The target was a CpXC domain-containing protein from Thermococci.

Target sequence: MAKCPVCGASLDWRDLIEQMLTLENAEDIFKDREEFLGKLKEFTFKCPVCGEEFLGKYLPMDEAEKVFELLNDFKGSIDWDNRKVRIRLNQLLALDKMLEEWDRRVKNVGHK

Starting minibinder: GPPPWTNAEYRRAIVSIARVSIRVLRRTRGAKHRRRRIKRLVVAELTRLLPGIPVSVLSDGEQ

In silico complex, binder last:
Amino acid sequence: MAKCPVCGASLDWRDLIEQMLTLENAEDIFKDREEFLGKLKEFTFKCPVCGEEFLGKYLPMDEAEKVFELLNDFKGSIDWDNRKVRIRLNQLLALDKMLEEWDRRVKNVGHK
Amino acid sequence: GPPPWTNAEYRRAIVSIARVSIRVLRRTRGAKHRRRRIKRLVVAELTRLLPGIPVSVLSDGEQ
């Protein structure tokens, strides 16, 4: 579960990733898993609840890796041969739903 | 022949898709007509970020 290391508030990975995507070199985060995790650990996040800044290294890396996997699936939206982008609405909705369900499940169950 | 995308264009497109998707999903949470709003906003924002590249959001197809 992503939590602010200063105030303990539960954090939404969608907000955290949006903050990270403001980097000038954000394209590097999709190069591979190692680049994503490295960039995330060094990023200074701002907690939307308390406003304090914290380094990404204090976030749960197993969750960060799974978030990368979900976002990396959008590589299939690139139609390489026809130079266009086609995104499935259900993939967008599934990303949102899976993150919410996953966070709720981990918080409520613990070690299941 | 070589693919029509350069590596830089490809990476820019992936980042743009991720950025727009996350932003639109977050900003439309609880909105009326969310599906329609998501489609409209994603297409509009990605078209602006990826000039010259056709963008669509598919809501049908494989059903």

Every structure and effect described here was predicted by computation, and none was confirmed by experiment.

## Trial 1: A18P and I22M

Both swaps lay in the binder's first helix, where A18 rested on target F30 and I22 on target R14. Their predicted effect on binding was favorable, and the variant became the running best. P18 kept the F30 contact, while M22 reached target I17 as well as R14. The longer, flexible methionine may have fitted this surface better, though either swap could have supplied the gain.

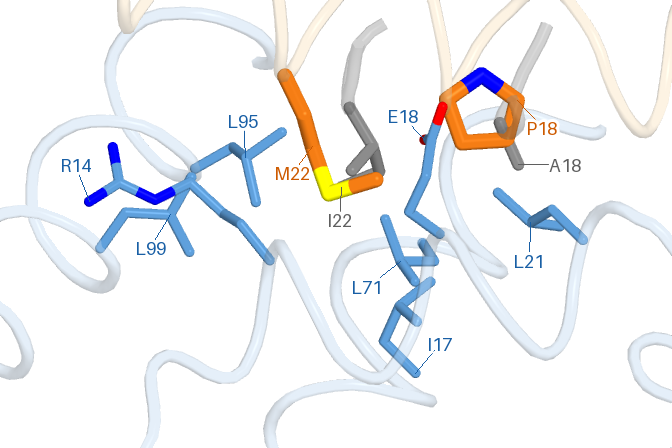
I22M and A18P, with old side chains gray, new ones orange, and target residues including R14, I17 and L21 blue. The close-ups each come from a single predicted structure, whose polar contacts are dashed; the text follows the consensus of the predictions, so the two can differ.

## Trial 2: R23K and R29Y

Binder R23, in the first helix, formed a salt bridge with target E18. R29, in the following loop, bridged to target D96 and lay against E100, close to the like-charged R14. Together, the swaps lowered predicted affinity and were set aside. K23 found no steady partner, and Y29 kept only E100. Losing two charge pairs was a plausible cause, although they need not have mattered equally.

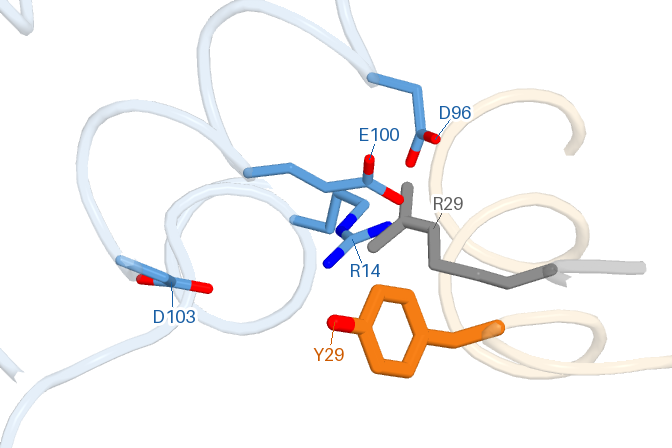
R29Y beside target R14, D96, E100 and D103.

## Trial 3: M22D and L50V

Binder M22 lay against target R14 and I17, while the loop residue L50 grazed target V85. The modelled interface was far worse than that of the running best. D22 formed a salt bridge with R14 and touched target L99, but lost I17. Placing a charge beside nonpolar residues may have cost more than the bridge repaid, with the share of L50V unknown.

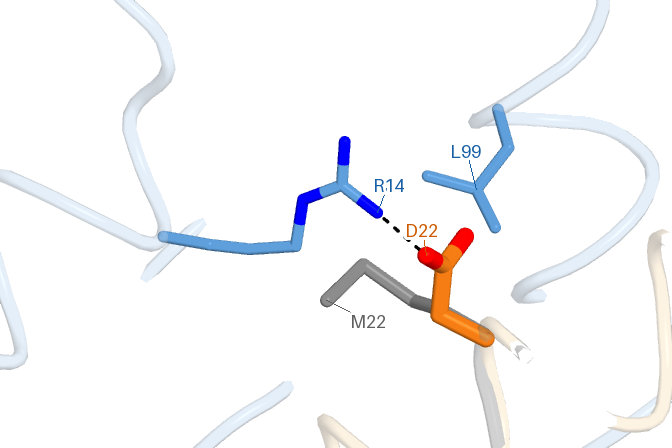
M22D near target R14 and L99, with the old binder laid onto the new pose.

## Trial 4: V15E and M22W

In the first helix, binder V15 covered target L21 and A26, and M22 met target R14 and I17. The pair was a probable large impairment. The variant could not be placed confidently on the target, leaving no new contacts to interpret. A charge on a nonpolar patch, or a bulky ring replacing a slender side chain, could each have disrupted the fit.

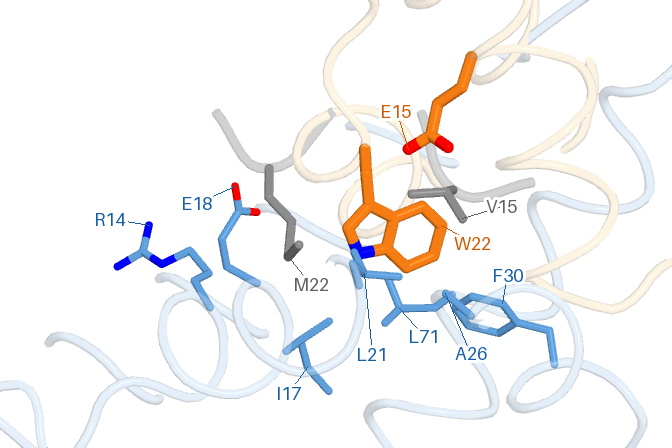
M22W and V15E laid onto the earlier design's pose, near target R14, I17, L21 and A26.

## Trial 5: V57L and L58I

On the binder's strand, V57 touched target L89, while L58 lay against target R86 and made backbone hydrogen bonds with I87 and L89. The computed effect on binding was unfavorable. I58 preserved those interactions and L57 added target I87 and L92, but binder K39 lost its contact with L89. The contacts did not clearly explain the decline, and touching more residues was no assurance of a better fit.

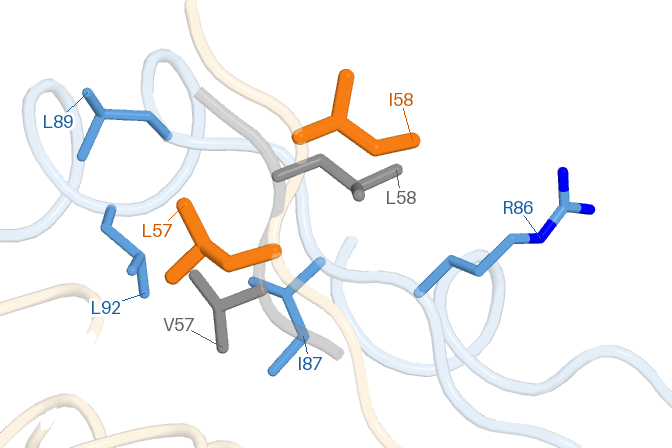
L58I and V57L against target R86, I87, L89 and L92.

## Trial 6: E9P and I14T

Binder E9, early in the first helix, paired with target R83, and I14 nestled among target E27, F30 and I78. With these swaps, expected affinity was severely compromised, and no reliable binding arrangement emerged. Proline removed a charge and could have disturbed the helix, while threonine offered less nonpolar surface. Either might have been responsible.

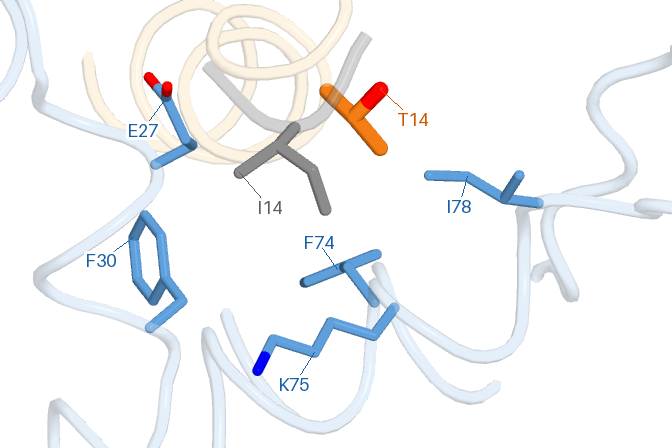
I14T laid onto the earlier design's pose, near target E27, F30 and I78.

## Trial 7: A13I and S16I

In the first helix, binder A13 touched target I78, whereas S16 had no consistent partner. The predicted interface was worse than that of the running best. Neither isoleucine found a new partner, and binder P4 and W5 lost hydrogen bonds to target R83 and D79, respectively. The branched side chains, less suited to a helix than alanine, may have shifted the neighboring N-terminal loop.

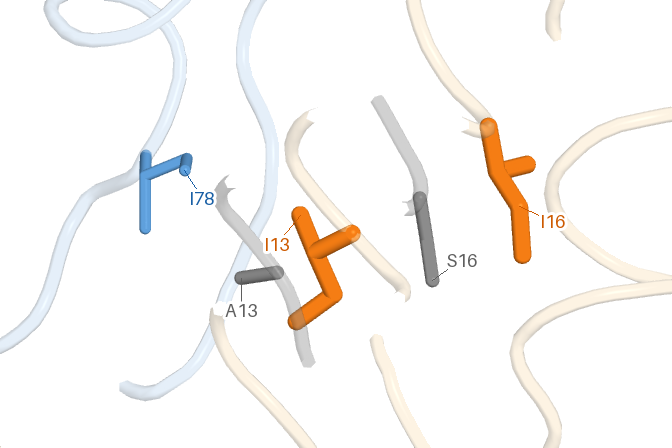
A13I and S16I with target I78.

## Trial 8: I14F and R26E

Binder I14 contacted target E27, F30 and I78. Farther along the helix, R26 bridged to target D12 and D15 but sat near the target's positive R14. The swaps were a probable improvement and were carried into the running best.

F14 kept E27 and F30 and exchanged I78 for target A26 and K75, while E26 only brushed R14. The broad aromatic ring may have filled its site better, and the charge reversal may have relieved repulsion. The trial did not separate these effects.

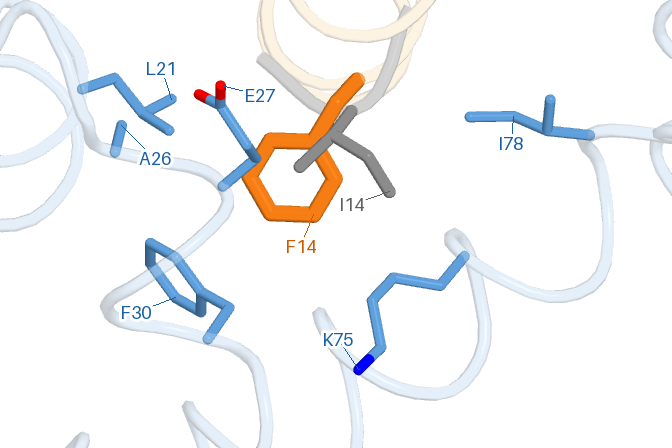
I14F among target A26, E27, F30, K75 and I78.

## Trial 9: S21I and M22L

Binder S21, in the first helix, lightly touched target F74, L92 and L95, and M22 now rested on target R14, L95 and L99. The predicted effect was strongly unfavorable for binding. I21 settled against F74 and L92, while L22 kept R14 but traded L95 and L99 for target I17 and L71. Two adjacent branched side chains may have altered how the helix sat, since binder F14 and L25 also lost contacts.

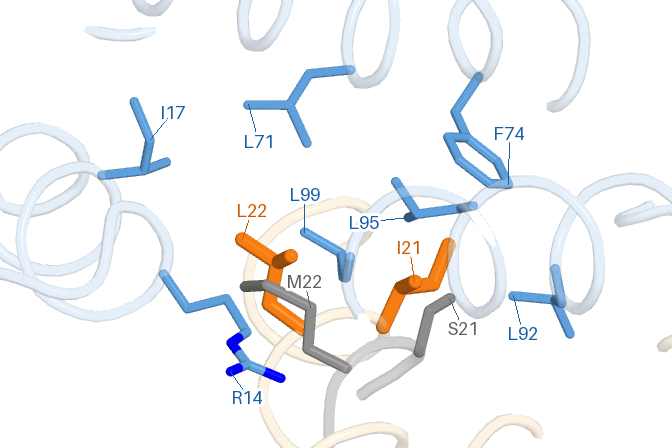
M22L and S21I among target R14, I17, L71, F74 and L92.

## Trial 10: P4I and M22A

In the binder's N-terminal loop, P4 lay against target W80, D81 and R83, with a backbone hydrogen bond to R83. M22 spanned target R14, L95 and L99. Introduced together, the swaps weakened modelled affinity. I4 merely skimmed R83, and A22 retained only L99. Reduced packing at either site could have explained the loss.

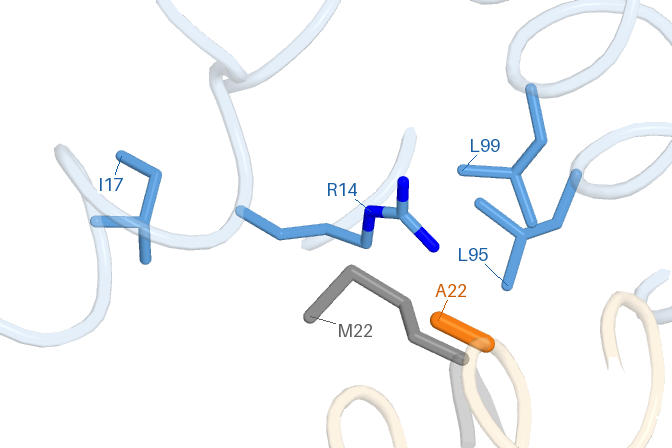
M22A beside target R14, I17, L95 and L99.

## Trial 11: R29H and P54Q

Binder R29 formed salt bridges with target D96 and E100. P54, just before the strand, touched target K84 and shared a backbone hydrogen bond with V85. The predicted interface was about equal to that of the running best, which was retained. H29 lost both bridges, while Q54 kept the proline's contacts and added a backbone bond to target R83, plausibly through the amide hydrogen that proline lacks. Gain and loss may have cancelled, or both may have been small.

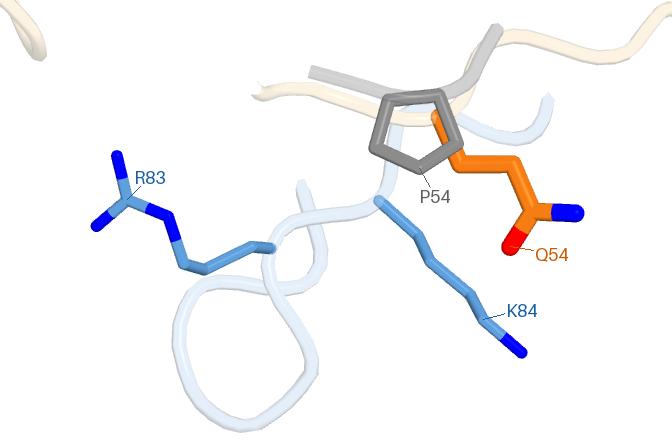
P54Q next to target R83 and K84.

## Trial 12: N7R and F14Y

Binder N7, near the start of the first helix, had no lasting target contact, and F14 met target A26, E27, F30 and K75. The pair was a probable improvement and gave the new running best.

R7 formed a salt bridge with target D28. Y14 exchanged F30 for target L21, which binder V15 also regained. A long positive side chain suited the acidic patch, and tyrosine preserved aromatic packing at a partly polar site, so either could have helped.

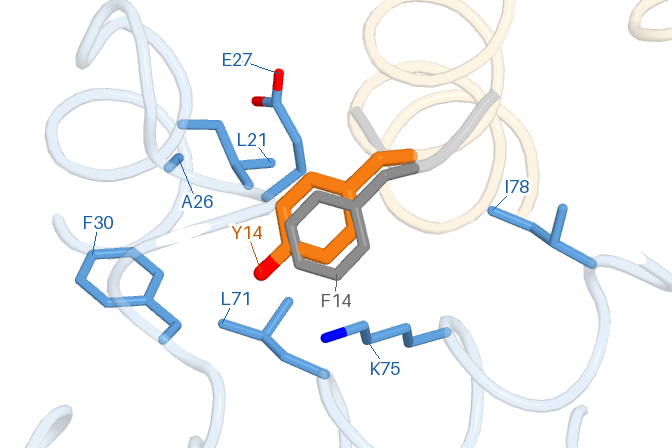
F14Y among target L21, A26, E27, F30 and K75.

## Trial 13: R11M and L25N

In the first helix, binder R11 hydrogen-bonded to the backbone of target L21, L23 and E24 and paired with E27. L25 lay against target L95, D96 and L99. The computed effect on binding was highly unfavorable, and the variant had no dependable placement. Methionine could not supply arginine's hydrogen bonds or charge, and asparagine was a poor match for two leucines, so either swap may have removed an anchor.

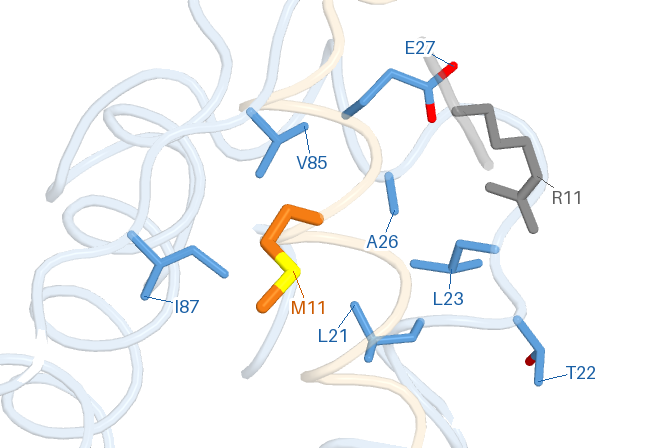
R11M laid onto the earlier design's pose, near target L21, L23 and E27.

## Trial 14: E26T and S56Q

Binder E26 by now formed a salt bridge with target R14, while S56, on the strand, made backbone bonds with target V85 and I87. The swaps reduced predicted affinity. Q56 kept those bonds, but T26 only grazed target R14 and E18, and binder V15 lost target L21. The missing charge pair was the more apparent explanation, though it was not isolated.

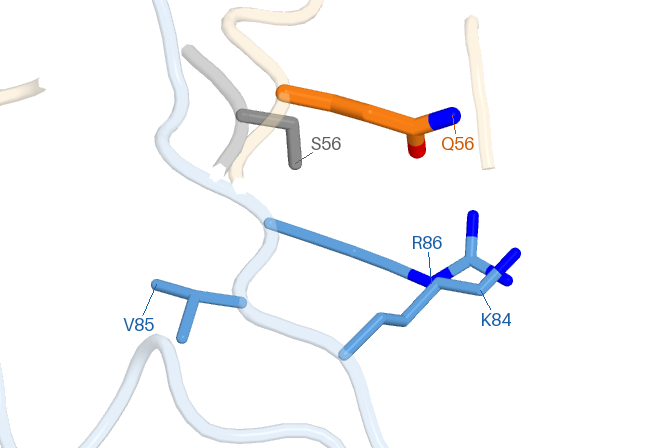
S56Q alongside target K84, V85 and R86.

## Trial 15: P18M and P54S

Binder P18 sat against target L21 and L71, and P54 touched target K84 while bonding to the V85 backbone. The modelled interface was far worse than that of the running best. M18 added target F74, and S54 gained a backbone bond to target R83 but lost K84. Elsewhere, binder R11 lost its salt bridge to target E27. The longer side chain at position 18 may have displaced the helix, although P54S could also have contributed.

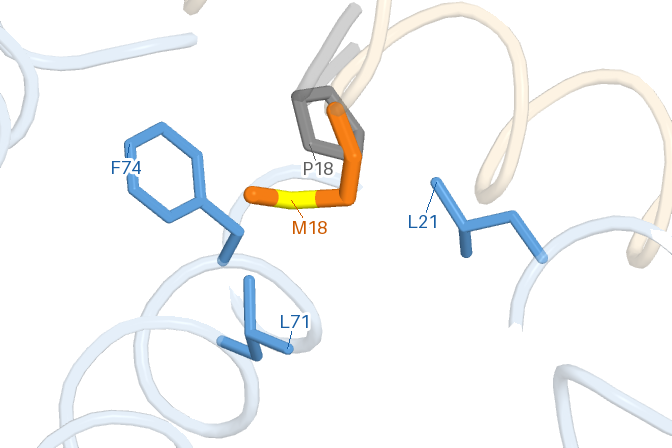
P18M against target L21, L71 and F74.

## Trial 16: E9D and E26A

These two glutamates of the binder's first helix formed salt bridges, E9 with target R83 and E26 with target R14. Replacing them was a probable impairment. D9 had no stable partner, and A26 scarcely reached R14. Aspartate kept the charge but was one carbon shorter, suggesting that reach mattered as well as charge.

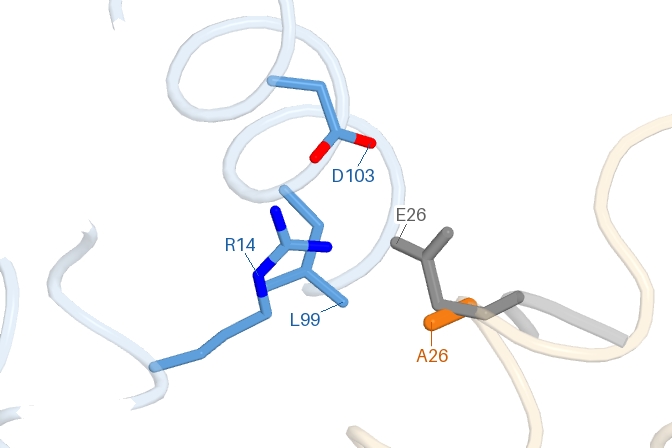
E26A near target R14, L99 and D103.

## Trial 17: R29V and Q63W

Binder R29 paired with target D96 and E100, while the C-terminal Q63 made only glancing contact with target R86. The predicted effect on binding was unfavorable. W63 lay against target R88, but V29 had no steady partner, and binder E26 lost its bridge to target R14. Since losing the R29 bridges had been tolerated in trial 11, this further loss or the tryptophan may have mattered.

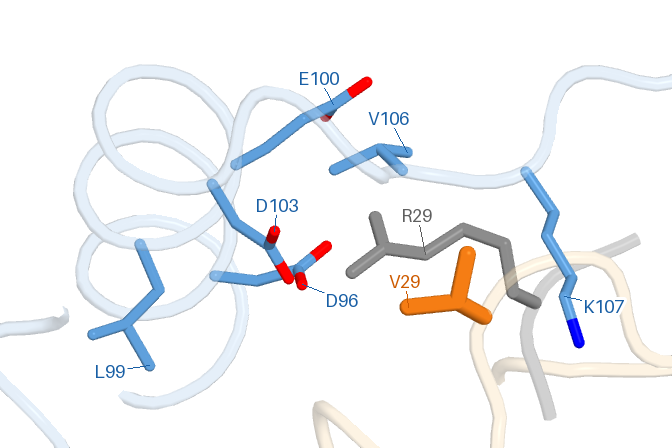
R29V near target D96, L99, E100 and D103.

## What the predictions favor

The best design overall came from trial 12. It carried N7R, I14Y (by way of phenylalanine), A18P, I22M and R26E, and its confidently predicted interface ranked far above that of the start.

Final sequence: GPPPWTRAEYRRAYVSIPRVSMRVLERTRGAKHRRRRIKRLVVAELTRLLPGIPVSVLSDGEQ

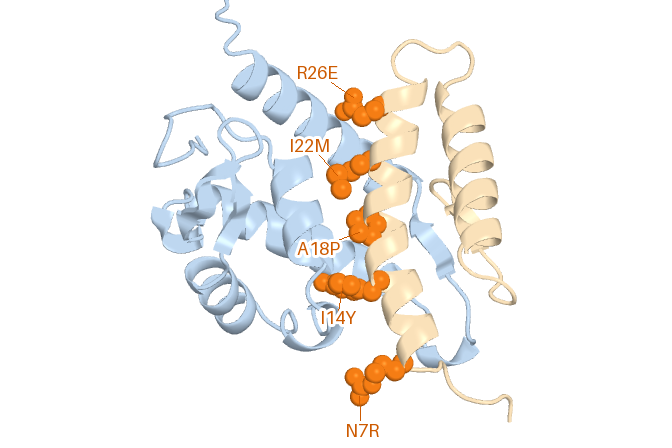
The final complex, with the target pale blue, the binder pale orange, and side chains that differ from the start as orange spheres.

Because swaps came in pairs, preferences at single positions remain inferences. The predictions favor a first helix with a closely fitted nonpolar face. This means an aromatic ring at binder position 14 against target A26, E27 and K75, and compact residues at 15 and 18 against target L21. Methionine at 22 and leucine at 25 suit target L95 and L99.

Around that face, they favor long, complementary charges: arginines at binder positions 7 and 11 for target D28 and E27, and glutamates at 9 and 26 for target R83 and R14. Arginine at 29 suits target D96 and E100 but appeared less essential. The modelled interface also rested on binder W5 and Y10 against target I78 and W80, and on backbone pairing of binder residues 54, 56 and 58 with target V85, I87 and L89.

The predictions argue against charged or small polar residues on the nonpolar face, against shortening or neutralizing the two glutamates, and against removing binder R11. They also disfavor added bulk at binder positions 13, 21 and 57 and a long side chain at 18, even where it would touch more of the target.